# Shaping a minibinder against a DUF1273 family protein

Let's begin with the surface our binder covers. It is a largely helical face of a DUF1273 family protein from Bacteroidales, where methionines, leucines and aromatic rings lie among charged side chains.

Here is the target: MYNKNVAITGSTIEKTTKYDQFREDKIRMELYRIILPLYNEGYRTFTCNPHSYIGLLGADTIVMLREAGKCPEIILSVAIPETAFPADTDKVYCALYDDLIKQADNKKILPEKEFFGNALVGGHIICYYDDFSTEMQQICASGTPYTNIRKMI

And here is the starting minibinder, 93 residues long: DKLEEVEKKLEEFKKLFEEIEENEDKFDMDELERIIEELYDLQEMLKDYEEEFEEDDDDGDGDGDYDDFFDELKIDLYKLFKEIFKFKFIRLD

All the structures and effects we discuss are computed rather than measured, each effect reflecting how a predicted interface is rated.

The binder touches the target with helix 2, helix 3 and a short tail. Each candidate is made from the running best, initially this starting design.

## Q43→H, Y78→K, F81→L and L92→S

With Q43→H, Y78→K, F81→L and L92→S, predicted affinity is far lower. In the starting design, binder Y78 lies against target Y19, V92 and L96, binder Q43 and F81 meet target Q21, and binder L92 covers target M29 and Y32. The candidate cannot be placed reliably on the target. Losing so much nonpolar surface is a plausible cause, but we can't single out one mutation.

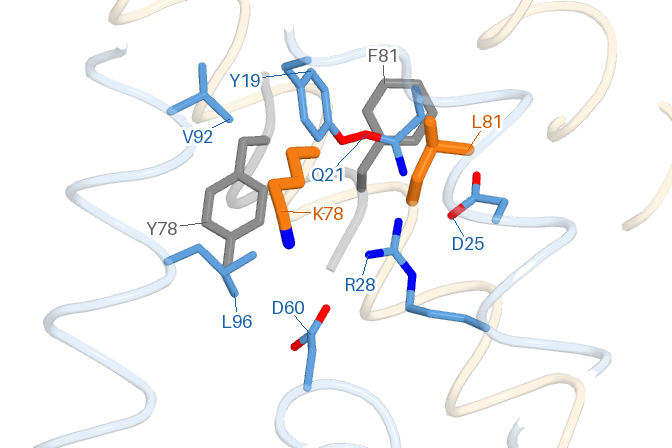
Binder Y78→K and F81→L, with old side chains in gray, new ones in orange, and target residues including Y19, Q21 and L96 in blue. Only one of the repeated predictions is pictured each time, with dashes for its possible hydrogen bonds; the text goes by what most predictions agree on, which may be fewer bonds.

## Q43→E, Y78→V, I90→E and L92→F

The combination of Q43→E, Y78→V, I90→E and L92→F is predicted to be neutral, so we leave it behind. Binder E43 sits near the like charge of target D20, and binder E90 still meets target A68. The smaller V78 reaches only target Y19, while F92 in the tail finds no lasting partner. These contacts don't explain why the cost is so small.

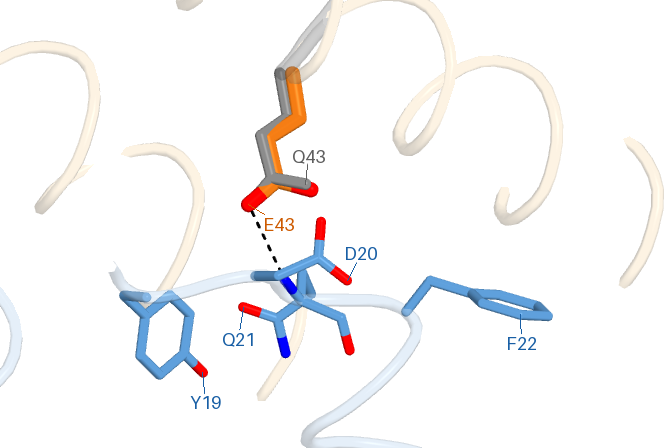
Binder Q43→E beside target Y19, D20, Q21 and F22.

## D93→S

D93→S leaves predicted affinity about the same and is not kept. The binder's last residue trades a backbone hydrogen bond to target Y32 for glancing contact with target Y32 and K70, which suggests that bond contributes little.

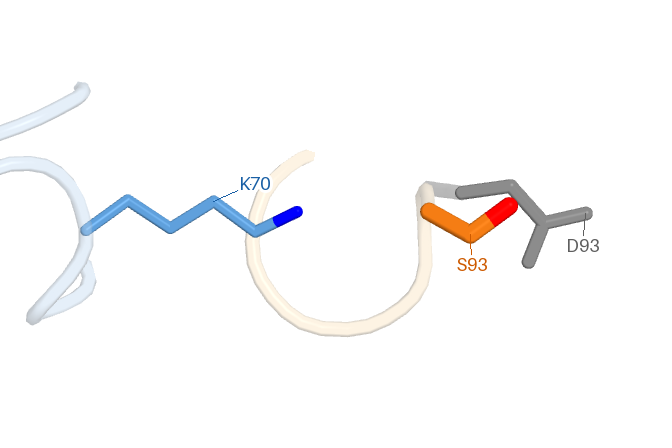
Binder D93→S near target K70.

## I90→R

I90→R is expected to help, and this candidate becomes the running best. The isoleucine, late in helix 3, rests on target A68, whereas the arginine only grazes target A68 and K70. Elsewhere, binder I75 gains contact with target V92 and A95, and binder Y78 gains a hydrogen bond to target D60. So the benefit may come from how the whole helix settles.

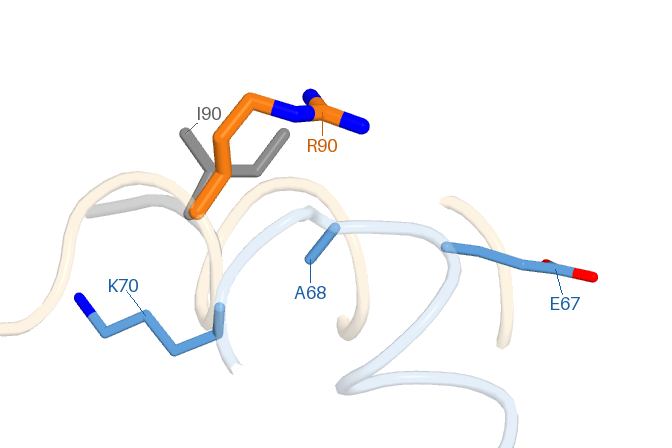
Binder I90→R with target E67, A68 and K70.

## Q43→H, D57→Y, Y78→F and F81→Y

Together, Q43→H, D57→Y, Y78→F and F81→Y are predicted to be deleterious. Binder H43 meets target Y19, giving up the glutamine's hydrogen bonds to target D20 and Q21. Binder F78 keeps its ring contacts but has no hydroxyl for target D60, and binder K47 loses its salt bridge to target D20. A new hydrogen bond from binder Y81 to target D25 apparently can't offset these losses. The binder's loop position 57 stays off the interface.

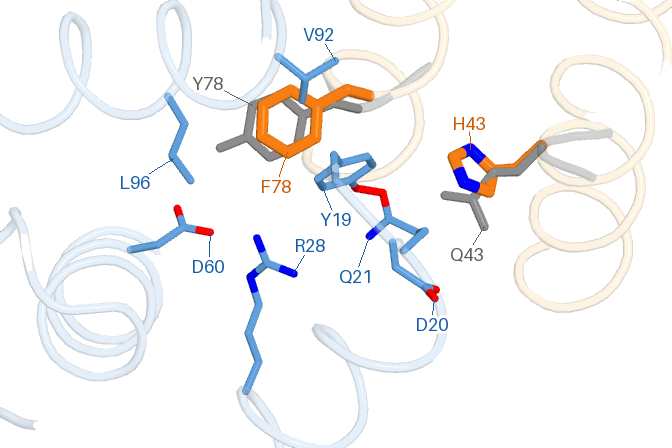
Binder Y78→F and Q43→H among target Y19, D20, Q21 and D60.

## Y40→R, K47→L, K82→Q and F85→M

Predicted affinity hardly moves with Y40→R, K47→L, K82→Q and F85→M, and the running best stands. On helix 2, R40 keeps only target F22, and L47 gives up the salt bridge to target D20. The helix 3 changes are gentler: Q82 replaces a salt bridge to target D60 with a hydrogen bond, and M85 still covers target D25, M29 and M64. That continuity may be why the set is tolerated.

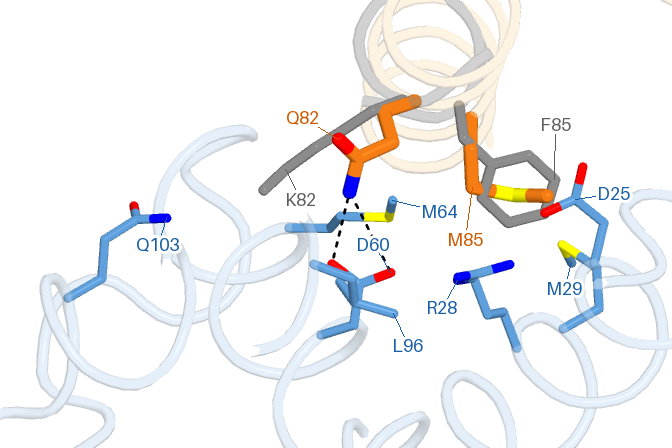
Binder F85→M and K82→Q facing target D25, M29, D60 and M64.

## K82→G and R90→K

Pairing K82→G with R90→K is expected to hurt badly, and no dependable binding arrangement emerges. In the running best, binder K82 pairs with target D60 and lies along target M64. Glycine offers neither interaction and tends to destabilize helices. That makes it a likelier culprit than the conservative swap at lightly engaged binder position 90, though neither is tested alone.

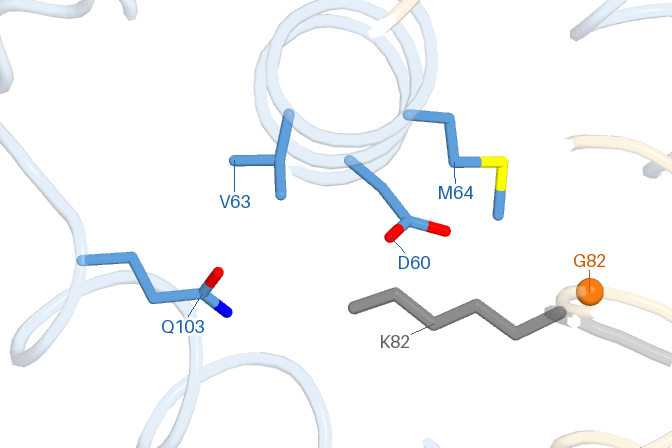
Binder K82→G, laid onto the earlier design's pose, near target D60 and M64.

## Y40→R, K47→R, F85→L and K86→R

For Y40→R, K47→R, F85→L and K86→R, predicted affinity is lower. Binder R40 again touches only target F22, and binder L85 doesn't reach target D25. The arginines at binder positions 47 and 86 lose the lysines' salt bridges to target D20 and E67. Notice that keeping a charge doesn't guarantee keeping its partner.

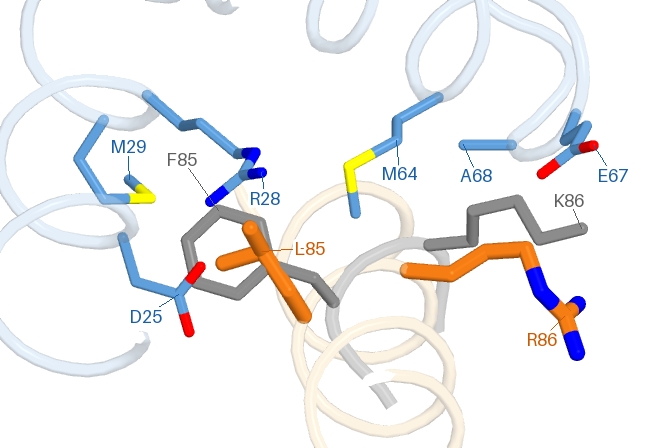
Binder F85→L and K86→R against target R28, M29, M64 and E67.

## Y40→F

On its own, Y40→F is predicted to be deleterious. The binder's ring still sits on target Q21 and F22, but its contact with target D25, including a hydrogen bond, disappears. Since only a hydroxyl is removed, we can infer that a partner for this acid matters here.

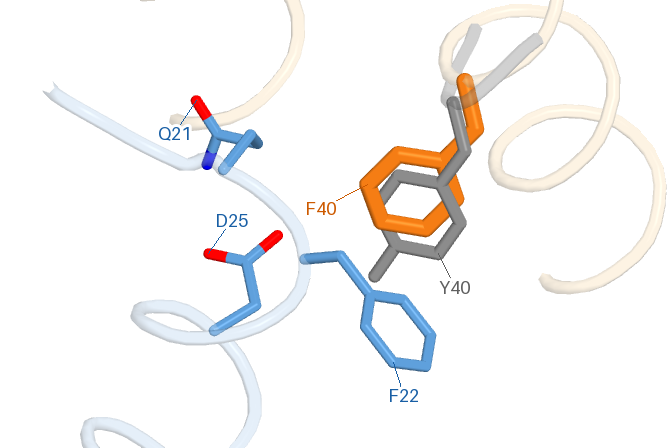
Binder Y40→F beside target Q21, F22 and D25.

## Y40→A

Y40→A brings a large drop in predicted affinity. Alanine still touches target Q21 and F22, but the bond to target D25 goes, as does the one from binder Q43 to target D20. The steeper fall than with phenylalanine suggests that the ring's bulk counts too.

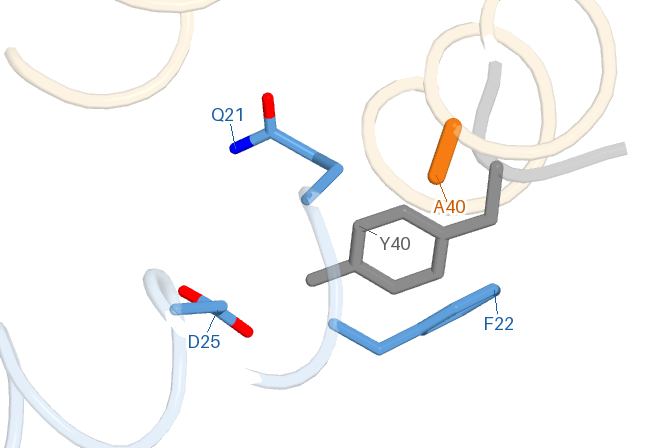
Binder Y40→A beside target Q21, F22 and D25.

## Y40→M and Y78→L

Making both Y40→M and Y78→L is expected to hurt. Binder M40 keeps target Q21 and F22 but loses D25. Binder L78 keeps target Y19 and V92 but loses L96 and the bond to D60. Binder Q43 also sheds its hydrogen bonds. These side chains seem to do only part of each tyrosine's job.

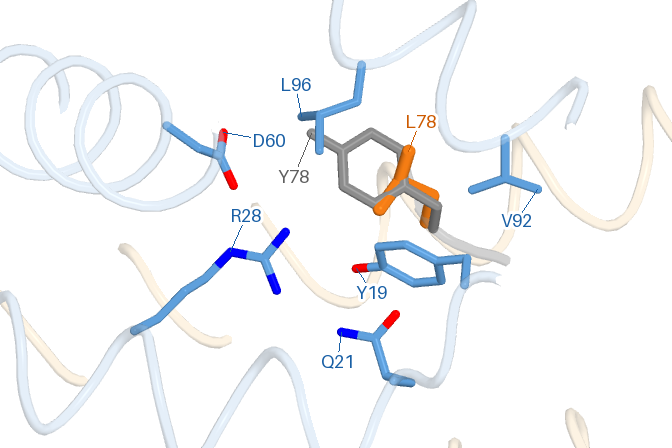
Binder Y78→L among target Y19, D60, V92 and L96.

## E44→D and D93→E

E44→D with D93→E is predicted to make little difference, and neither is carried forward. Binder position 44 still holds an acid near target D20, and the end of the tail still skims target Y32 and K70, as we might expect when the charges stay the same.

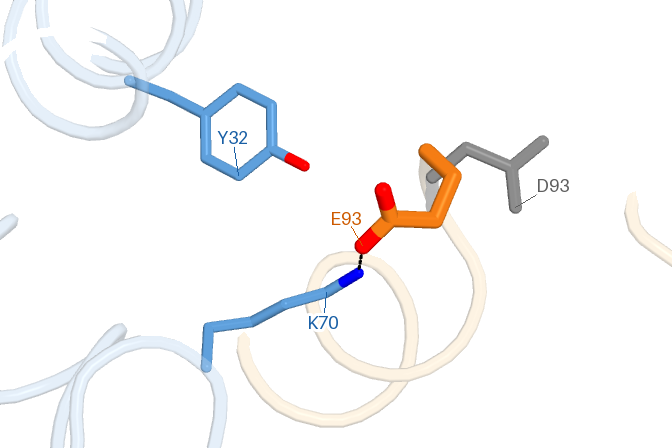
Binder D93→E near target Y32 and K70.

## L92→W

Predicted affinity falls with L92→W. Like leucine, tryptophan in the tail lies on target M29 and Y32 and keeps a backbone hydrogen bond to target K70. However, binder F89 loses touch with target T61, so the larger ring may be nudging its neighbor out of place.

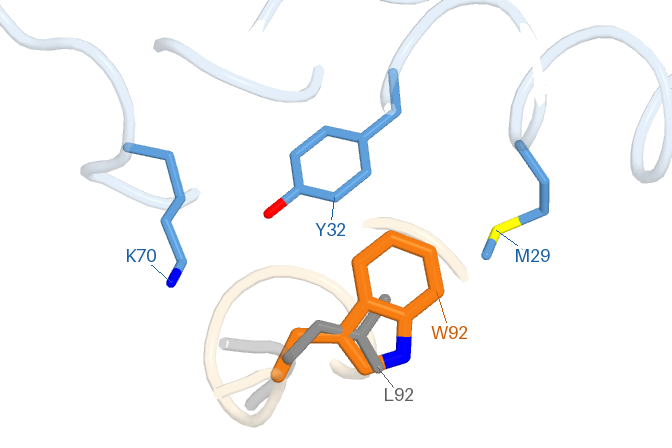
Binder L92→W against target M29, Y32 and K70.

## I36→R and I84→A

The pair I36→R and I84→A is predicted to be beneficial, giving us a new running best that also retains R90. Neither isoleucine has a steady target contact, nor does the new alanine. But R36, on helix 2, forms a salt bridge with target D25, which is the likeliest source of the gain, although it isn't isolated. The surroundings adjust too: binder Y78 gains a hydrogen bond to target E24, and binder Q43 switches its hydrogen bonding from target D20 and Q21 to Y19.

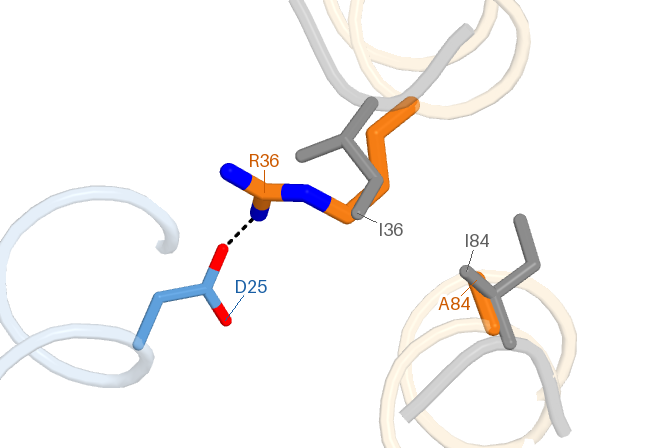
Binder I36→R and I84→A, with target D25.

## Y40→F, Q43→H, E44→F and F85→M

With Y40→F, Q43→H, E44→F and F85→M, predicted affinity is higher, and all four are kept. Binder F40 stays on target Q21 and F22 without bonding to D25, and binder H43 rests against target Y19 in place of a hydrogen bond. Binder M85 covers the same target residues as the phenylalanine it replaces, while binder position 44 has no stable contact before or after.

Recall that Y40→F alone is expected to hurt. Now that binder R36 engages target D25, the hydroxyl may be dispensable. That would account for tolerance, but the contacts don't explain the gain.

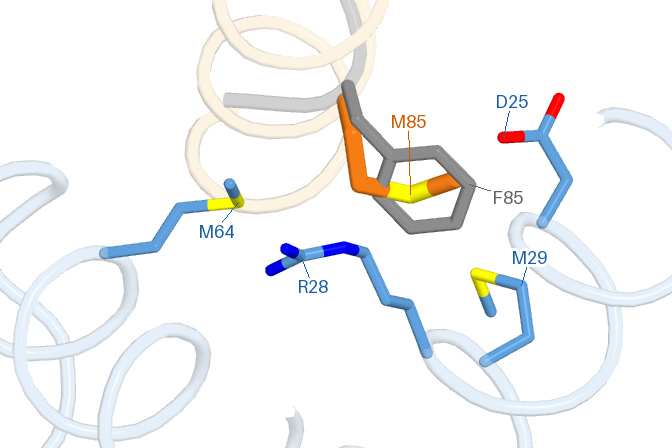
Binder F85→M against target D25, R28, M29 and M64.

## What this target wants from a binder

The best design overall carries I36→R, Y40→F, Q43→H, E44→F, I84→A, F85→M and I90→R. Its interface is confidently modelled, and its predicted affinity is far higher than the starting design's.

Here is its sequence: DKLEEVEKKLEEFKKLFEEIEENEDKFDMDELERIREELFDLHFMLKDYEEEFEEDDDDGDGDGDYDDFFDELKIDLYKLFKEAMKFKFRRLD

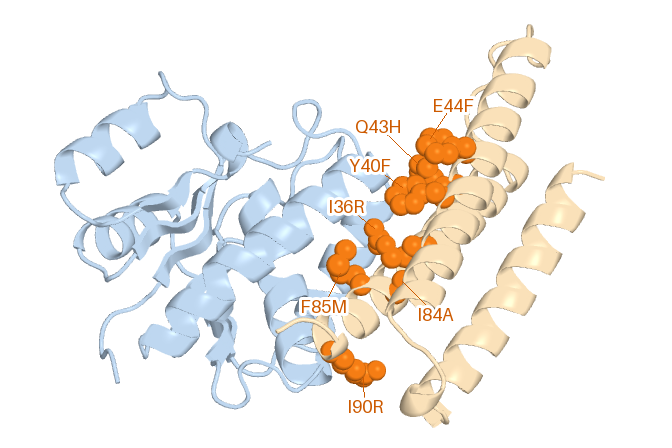
The whole final complex, with the target in pale blue, the binder in pale orange, and side chains that differ from the start as orange spheres.

On binder helix 2, the predictions favor an aromatic ring at position 40 over target Q21 and F22, plus a partner for target D25, supplied here by arginine at 36.

On helix 3, they favor tyrosine at 78, which combines hydrogen bonding with packing against target Y19, V92 and L96. Lysines at binder positions 82 and 86 pair with target D60 and E67, and arginine is preferred to isoleucine at 90. Binder M85, F89 and the tail's L92 cover the nonpolar patch around target M29, Y32 and M64.

The predictions argue against alanine at binder position 40, tryptophan at 92, and removing the hydroxyl at 40 with nothing to compensate. Less certainly, because these come with other mutations, they also disfavor lysine at 78 and glycine at 82.